Reading the interface of a nanobody designed against a PTS IIA subunit

The starting design is a nanobody that lies along a helix of its target, PTS sugar transporter subunit IIA from Bacillota, and reaches into the neighbouring loops with CDR3. All structures and binding outcomes here are computational estimates, and none has been measured.

Target: MGSMKISDVMDESRIDLKLKGKTKDEIIEEMVDLFDRSGVLCDREQFKKDVYFRESEGVTGMGDGLAIPHGKSKGVEKTCIAIGRSQTPIEWESLDDKPIEVFVMMAVKDTDKSELISLLSQIAIALCDENVTKKLFVTESPSEVIDLFK

Starting nanobody: EVQLVESGGGLVRAGGSLRLSCAASLRVDDDDVLIMGWFRQDPGKEREFVAAIYMGEDLISYPDSVKGRFTISKDNARNAVYLQMNNLKPEDTAVYYCAVLLGRLLRGELGKYWGQGTQVTVSS

In silico complex, binder last:
């Protein structure tokens, strides 16, 4: 079984633990920039559009300050993950109606439907563990973030 | 709209075993992400993660505090999970909650559901 693992699709260049955005739109812009600057998007605006389309379908906030925004898109060249932490709580649709500070975002190539399900499942099960989530809220180290998902 | 039925708690001596069960009343499509698991909580404290399993494949997670002693298993026909707890210690005493995380990818839905909890008491 050649399924992708979370650690195989992470990179320090797509981790920003001091996001500057104060709104949902600003956070999405910064997170999309993380993907774009790492060279994994072939169409930045199409990917951003597909992220907003997913957001319009239902919540991506898991509660407890965590969200998993994502887009399956023809604008994505390589399926991968970006992780961000805002400096202030962000208004974001979530299961517990509370704001979000940690964003585990997926960019999924449109031909990788099975990988979307697999990666989402791996992210969700990792975020069940409070030892992982507590570190995500406080760490200053992108390499430590990657180690949490190994 | 999701109903969880938990059972199997009780009183046991240290070193003993218990088996918890949880069944979820829900319909799961091929594109859905269904994760089921167990959390525990002492009065006045935060819930602690105990075990989780992805119902689609064999992807399982445990914290170090229960590895080697607790085993989660599933029955996909019943949307059920079981927690086999061996070599129980007094510090395992808690209310154990079944939890469900359901992501319906075709509908863009995400849901998290909790059971009522079942008491596990381990006497020394």
């Amino acid at each position: 079984m050649g399924s992708m693992k979370i650690s195989d699709v992470m990179d320090e260049s797509r981790i920003d633990l001091k996001l500057k955005g104060k709104t949902k739109d600003e956070i999405i812009e910064e997170m999309v920039d993380l993907f774009d600057r790492s060279g994994v998007l072939c169409d930045r605006e199409q990917f951003k559009k597909d992220v907003y389309f997913r957001e319009s379908e239902g919540v991506t906030g898991m509660g407890d300050g965590l969200a998993i925004p994502h887009g399956k898109s023809k604008g994505v060249e390589k399926t991968c993950i970006a992780i961000g932490r805002s400096q202030t709580p962000i208004e974001w649709e979530s299961l517990d109606d509370k704001p979000i500070e940690v964003f585990v975002m997926m960019a999924v190539k449109d031909t990788d439907k099975s990988e979307l399900i697999s990666l989402l499942s791996q992210i969700a099960i990792a975020l069940c563990d409070e030892n992982v989530t507590k570190k995500l809220f406080v760490t200053e180290s992108p390499s430590e973030v990657i180690d949490l998902f190994k | 709209e999701v109903q969880l039925v938990e059972s199997g708690g009780g009183l046991v001596r240290a070193g003993g075993s218990l088996r918890l069960s949880c069944a979820a009343s829900l319909r799961v499509d091929d594109d859905d992400v269904l994760i089921m698991g167990w959390f525990r909580q002492d009065p006045g404290k935060e819930r602690e993660f105990v075990a989780a399993i992805y119902m689609g494949e064999d992807l399982i997670s445990y914290p170090d505090s229960v590895k080697g002693r607790f085993t989660i298993s599933k029955d996909n026909a019943r949307n059920a999970v079981y927690l086999q707890m061996n070599n129980l210690k007094p510090e395992d005493t808690a209310v154990y909650y079944c939890a469900v995380l359901l992501g319906r990818l075709l509908r863009g839905e995400l849901g998290k559901y909790w059971g009522q909890g079942t008491q596990v008491t381990v006497s020394s």

Numbering is sequential along each chain, with no antibody scheme. The nanobody's Val33, Ile35, Ala52, Tyr54, Leu59, Ser61 and Leu105 cover the target helix from Leu116 to Ile125, and framework Phe49 rests on target Cys128 and Asp129. In CDR3, Gly108, Leu110 and Lys112 meet the target's Gly58 to Met62 loop. Each mutant is built on the best design so far, the incumbent, and compared with it.

The binder with G111V/K112T is predicted to be a far weaker hit than the starting design. In CDR3, Gly111 only grazes target Leu95, while Lys112 lies against it and hydrogen bonds to the target's Met62 backbone. The mutant cannot be placed reliably. Adjacent beta-branched residues may strain the loop, though either mutation could be responsible.

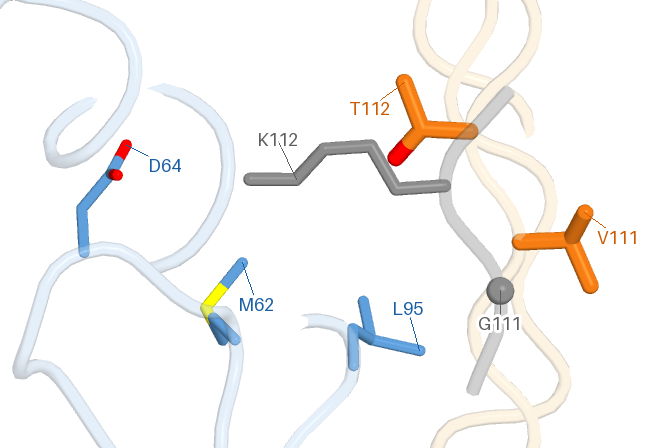
G111V and K112T near target Met62, Asp64 and Leu95, with old side chains gray, new ones orange and target residues blue. The close-ups each come from a single predicted structure, whose polar contacts are dashed; the text follows the consensus of the predictions, so the two can differ.

The model suggests that S61I/G108E leaves affinity lower than before. CDR2 Ser61 sits against target Ile125, but isoleucine only brushes it. Glu108 loses glycine's backbone hydrogen bond to target Gly58 and skims target Glu57. The whole nanobody shifts, gaining framework contacts with target Glu130 and Lys134 while CDR1 loosens on the helix, which looks like a poor trade.

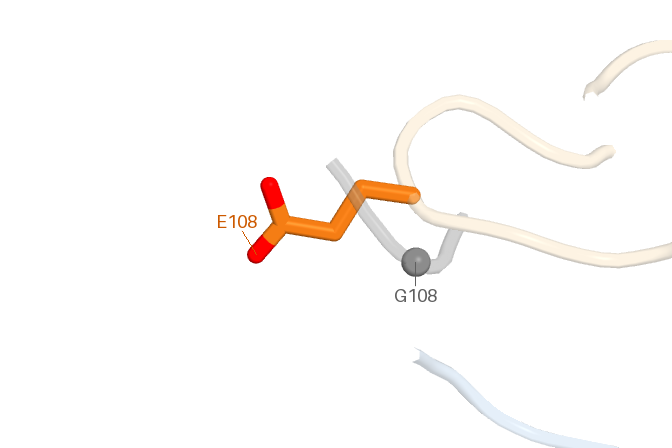
G108E, with the old binder laid onto the new pose and no target residue close enough to draw.

With G56K/L110E/K112G applied, binding is presumably much reduced. No dependable pose emerges. CDR2 Gly56 has no steady contact to lose, but Leu110 nestles among target Val59, Thr60, Met62 and Leu95. Putting a charge in that greasy spot while deleting the Lys112 side chain is a plausible cause.

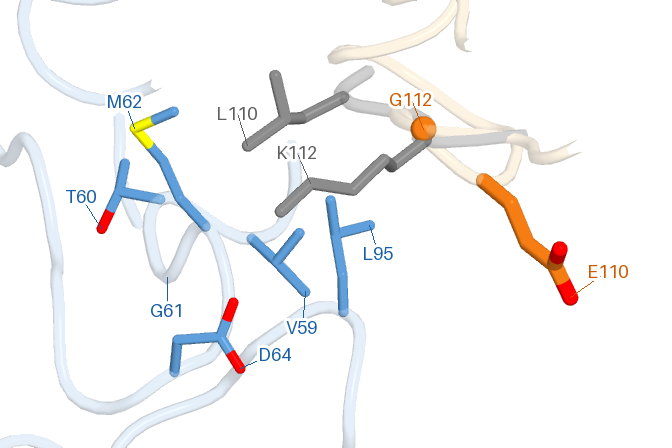
L110E and K112G laid onto the earlier pose, near target Val59, Met62 and Leu95.

In the Y54R/G108A variant, predicted recognition of the target is about equal to the incumbent's. In CDR2, Arg54 keeps tyrosine's contact with target Ser121 and adds a hydrogen bond to it. Ala108 exchanges the bond to target Gly58 for contact with target Arg54 and Glu57. Gains and losses may cancel, and the incumbent stays.

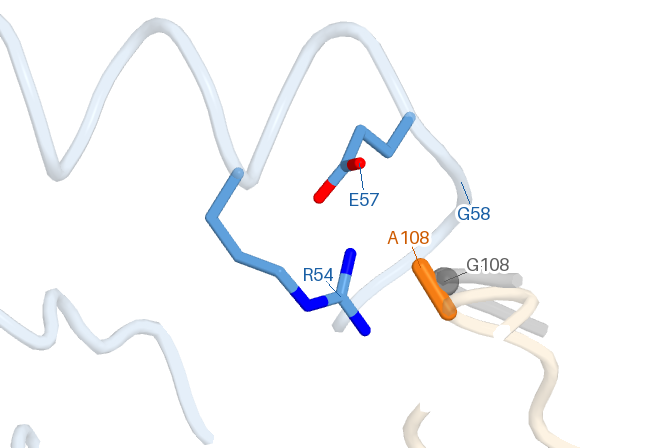
G108A beside target Arg54, Glu57 and Gly58.

Here's my read on L105Y/L110V: probably a loss in affinity. CDR3 Leu105 fits against target Leu116, Ile117 and Leu120, whereas tyrosine makes only glancing contacts with target Arg54, His70 and Leu120. The shorter Val110 barely reaches its hydrophobic patch. Both sites seem to suit leucine's shape, although their effects can't be separated here.

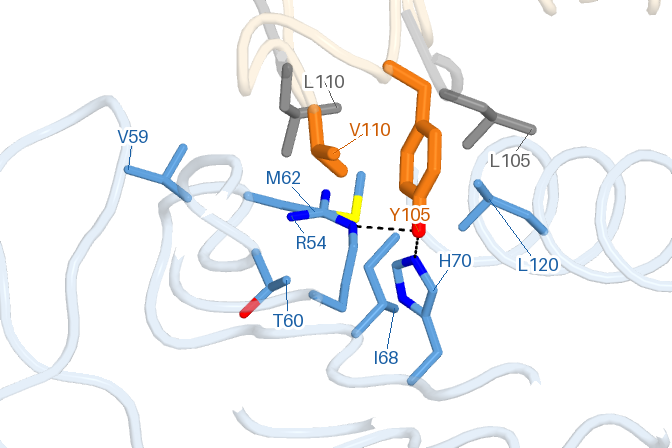
L105Y and L110V among target Arg54, Val59, Met62, His70 and Leu120.

Model output for D30E/I35L: impaired binding. In CDR1, Glu30 gives up aspartate's faint contact with target Ile117. Leu35 holds target Ala124 and Ile125 but loses Ser121, and binder Phe49 loses its backbone hydrogen bond to target Glu130. Simply moving a branch point may be enough to unsettle the seating.

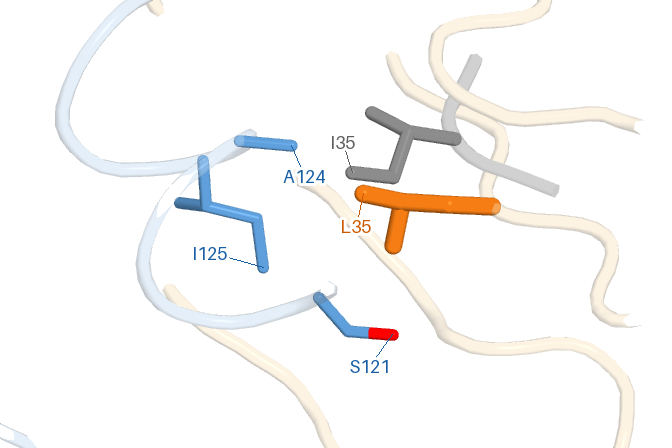
I35L against target Ser121, Ala124 and Ile125.

The binder with I35F/L105Y is a far weaker hit than the incumbent in the prediction. Both original residues press on the target helix, and with rings in their place the model finds no convincing arrangement. I suspect too much bulk.

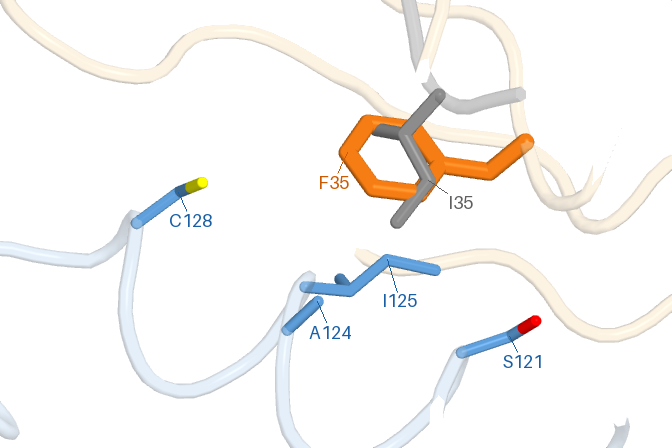
I35F near target Ser121, Ala124, Ile125 and Cys128.

The model suggests that L106R/G111Y leaves affinity higher than before. The contacts don't explain why. In CDR3, Leu106 hardly meets target Glu57, and its replacement arginine sits near the like charge of target Lys113. Tyr111 grazes target Leu95 just as glycine does. Both mutations carry forward in the new incumbent.

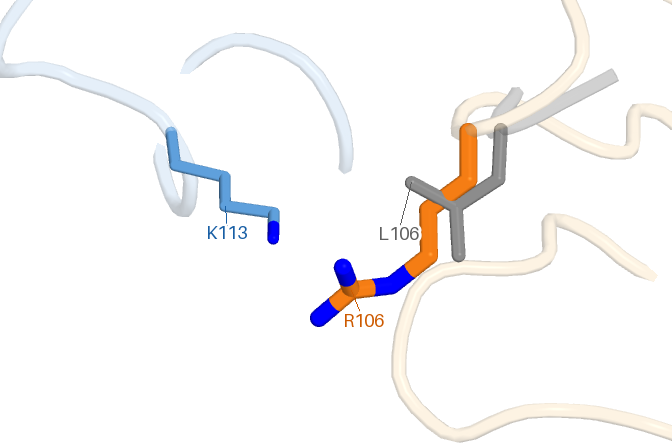
L106R near target Lys113.

With I60T/L101N/R107S applied, binding is presumably sharply reduced, and no reliable pose remains. The original residues are only lightly engaged: CDR2 Ile60 with target Ile125, CDR3 Leu101 with target Met62 and Ala124, and CDR3 Arg107 with target Glu57. Turning two hydrophobic residues polar might undermine the nanobody's own loops.

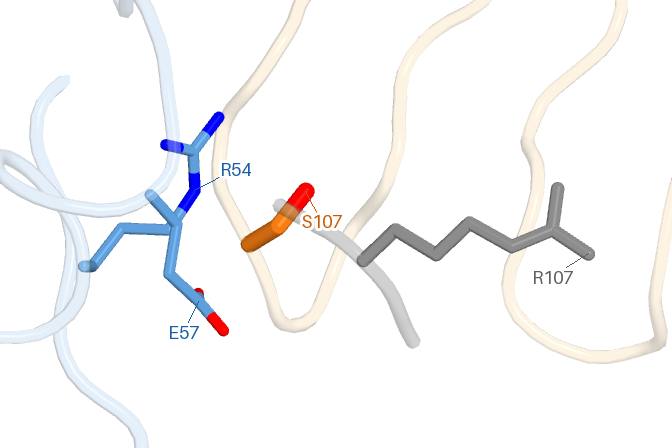
R107S laid onto the earlier pose, near target Arg54 and Glu57.

In the L59M/R107S/G108E variant, predicted recognition is far poorer than in the incumbent. CDR2 Met59 keeps leucine's contacts with target Gln122 and Ile125 and adds target Met1. Ser107, like arginine, skims target Glu57. Glu108 keeps a backbone hydrogen bond to target Arg54 and leans on it, but loses the bond to target Gly58. These modest changes don't account for so large a drop.

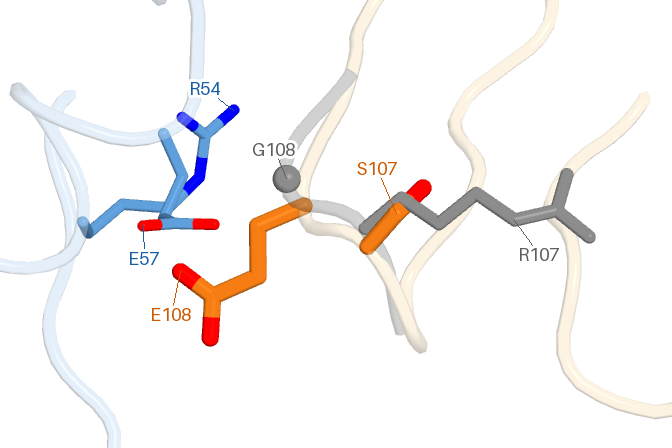
G108E and R107S beside target Arg54 and Glu57.

My read on S61Q/L110V/K112Y: probably a large loss in affinity. The mutations alter established contacts with target Ile125, Met62 and Leu95 all at once, and the model cannot settle on a complex. Shortening Leu110 is again a suspect, but not the only one.

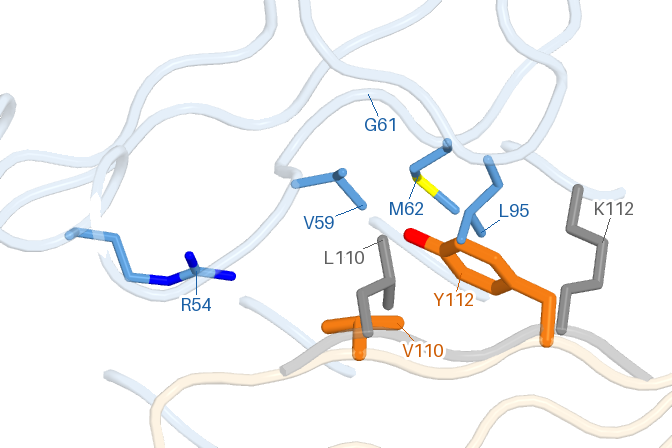
L110V and K112Y laid onto the earlier pose, near target Val59, Met62 and Leu95.

Model output for I53V/R106Y/L110V: severely impaired binding. Again there is no trustworthy pose. CDR2 Ile53 only brushes target Ile125, and removing Arg106 should relieve any repulsion from target Lys113. That points toward Leu110 and its hold on target Met62 and Leu95, without proving it.

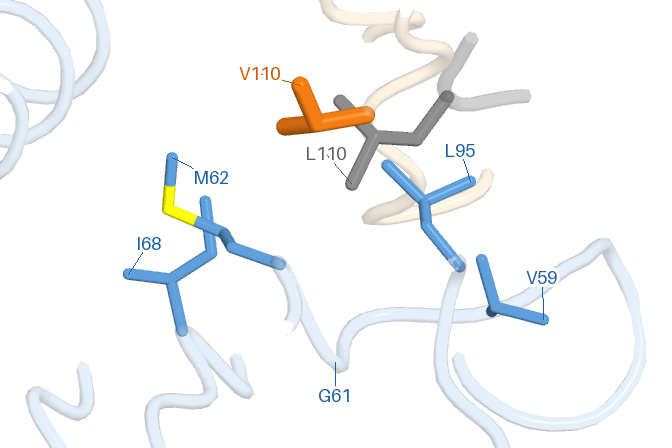
L110V laid onto the earlier pose, near target Val59, Met62, Ile68 and Leu95.

The binder with E57G/G103F/G108L is predicted to be a far stronger hit than the incumbent. In CDR3, Gly103 has no steady contact, but phenylalanine settles against target Ile68, Leu120 and Ala124. Leu108 loses the bond to target Gly58, keeps the one to target Arg54, and lies along that arginine and target Glu57. CDR2 Gly57 sheds a faint contact with target Ser3, and framework Glu46 gains a salt bridge to target Lys134. Burying a ring in an unused hydrophobic site is my favoured explanation, though it isn't tested alone. All three mutations join the incumbent.

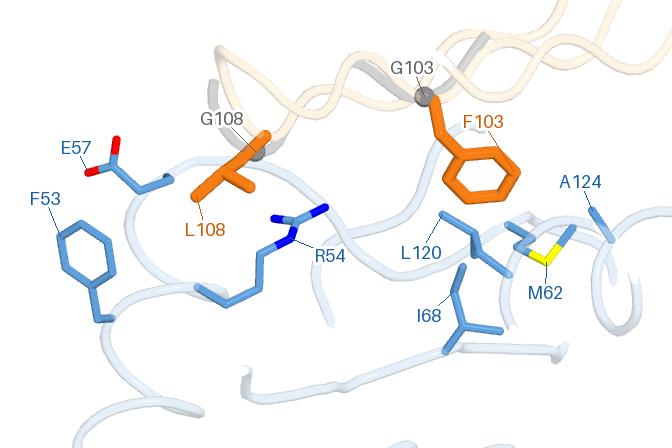
G103F and G108L among target Arg54, Glu57, Ile68, Leu120 and Ala124.

The model suggests that L108D/K112F leaves affinity about where it was. Asp108 replaces leucine's backbone hydrogen bond to target Arg54 with a salt bridge, perhaps offset by the like charge of target Glu57. Phe112 loses the bond to target Met62 and only grazes target Leu95. So an acid at 108 can be tolerated, and Lys112 is not indispensable in this background. The incumbent is kept.

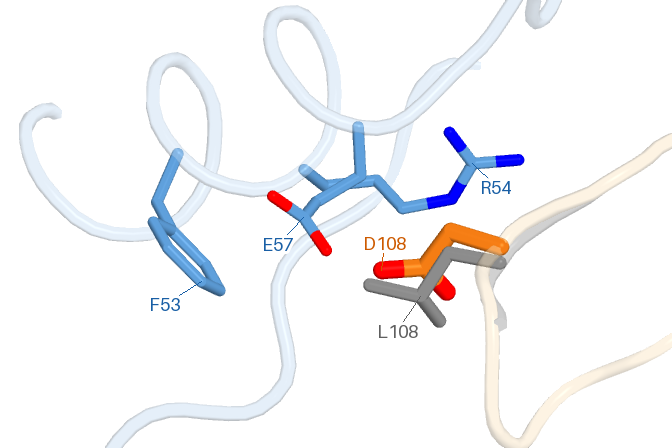
L108D beside target Phe53, Arg54 and Glu57.

With V33N/I35F/F103W applied, binding is presumably greatly reduced. CDR1 Val33 sits snugly on target Ile117, Leu120 and Ser121, which polar asparagine scarcely engages. Phe35 touches more of the helix than isoleucine does, but Trp103 loses target Ala124, and binder Asp31 loses its salt bridge to target Lys113. The larger rings may be crowding each other.

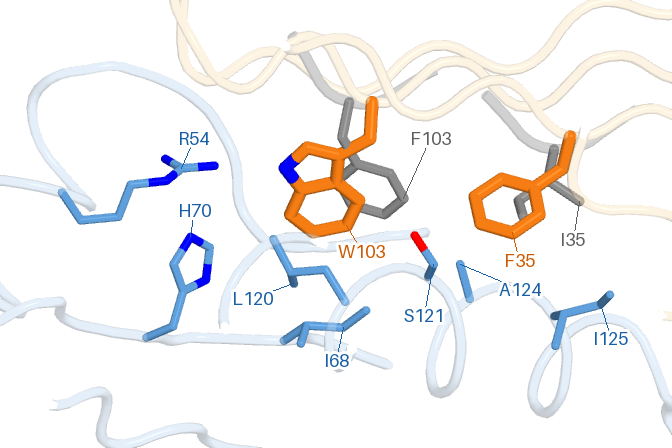
F103W and I35F near target Ile68, Leu120, Ala124 and Ile125.

In the V33I/A52G/I60F variant, predicted recognition is much poorer than in the incumbent. Ile33 keeps valine's contacts, and Phe60 stays as marginal on target Ile125 as isoleucine. The visible loss is in CDR2, where Ala52 rests on target Ile125 and Cys128 and glycine only brushes Ile125. That missing methyl may leave a gap or loosen the strand.

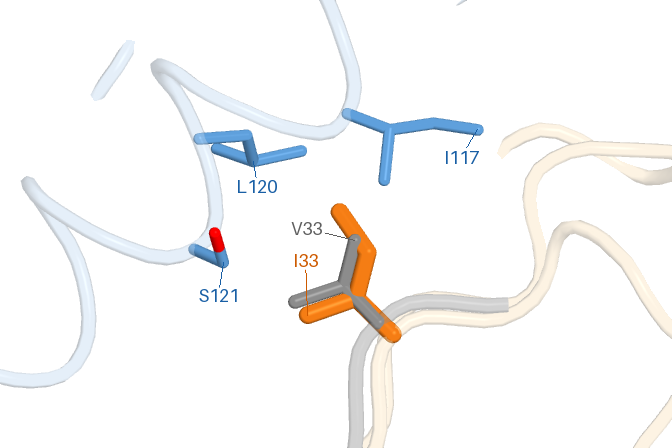
V33I against target Ile117, Leu120 and Ser121.

The best design overall carries E57G/G103F/L106R/G108L/G111Y. It has a confidently modelled interface and is predicted to bind far better than the start.

Final nanobody: EVQLVESGGGLVRAGGSLRLSCAASLRVDDDDVLIMGWFRQDPGKEREFVAAIYMGGDLISYPDSVKGRFTISKDNARNAVYLQMNNLKPEDTAVYYCAVLLFRLRRLELYKYWGQGTQVTVSS

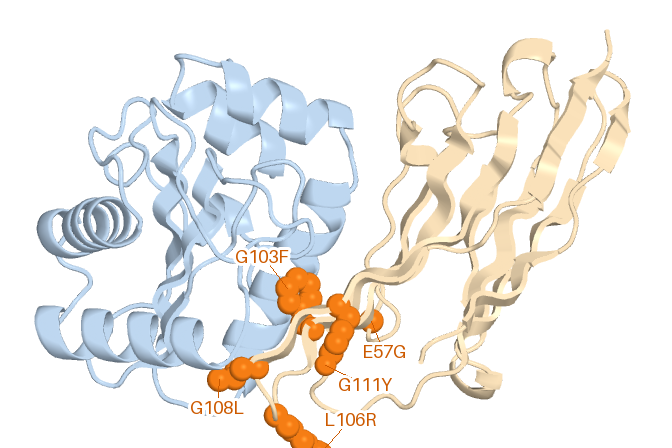
The final complex, with the target pale blue, the binder pale orange and side chains that differ from the start as orange spheres.

For this target, the predictions favor closely fitted hydrophobic side chains along the helix from Leu116 to Cys128. The binder supplies these with Val33, Ile35, Ala52 and Leu105, plus Phe103 reaching to target Ile68 and Phe49 at the helix end. Leu110 covers target Val59, Met62 and Leu95. Salt bridges line the rim, from binder Asp31, Glu46 and Arg47 to target Lys113, Lys134 and Asp64 respectively. There appears to be more freedom at binder positions 108 (leucine or aspartate), 112 (lysine or phenylalanine) and 54 (tyrosine or arginine).

The predictions argue against shortening or charging Leu110, replacing Ile35, putting tyrosine at 105, making Val33 polar, enlarging Phe103 or trimming Ala52. Every mutation was tested alongside others, so the warnings that recur, at 35, 105 and 110, deserve the most weight.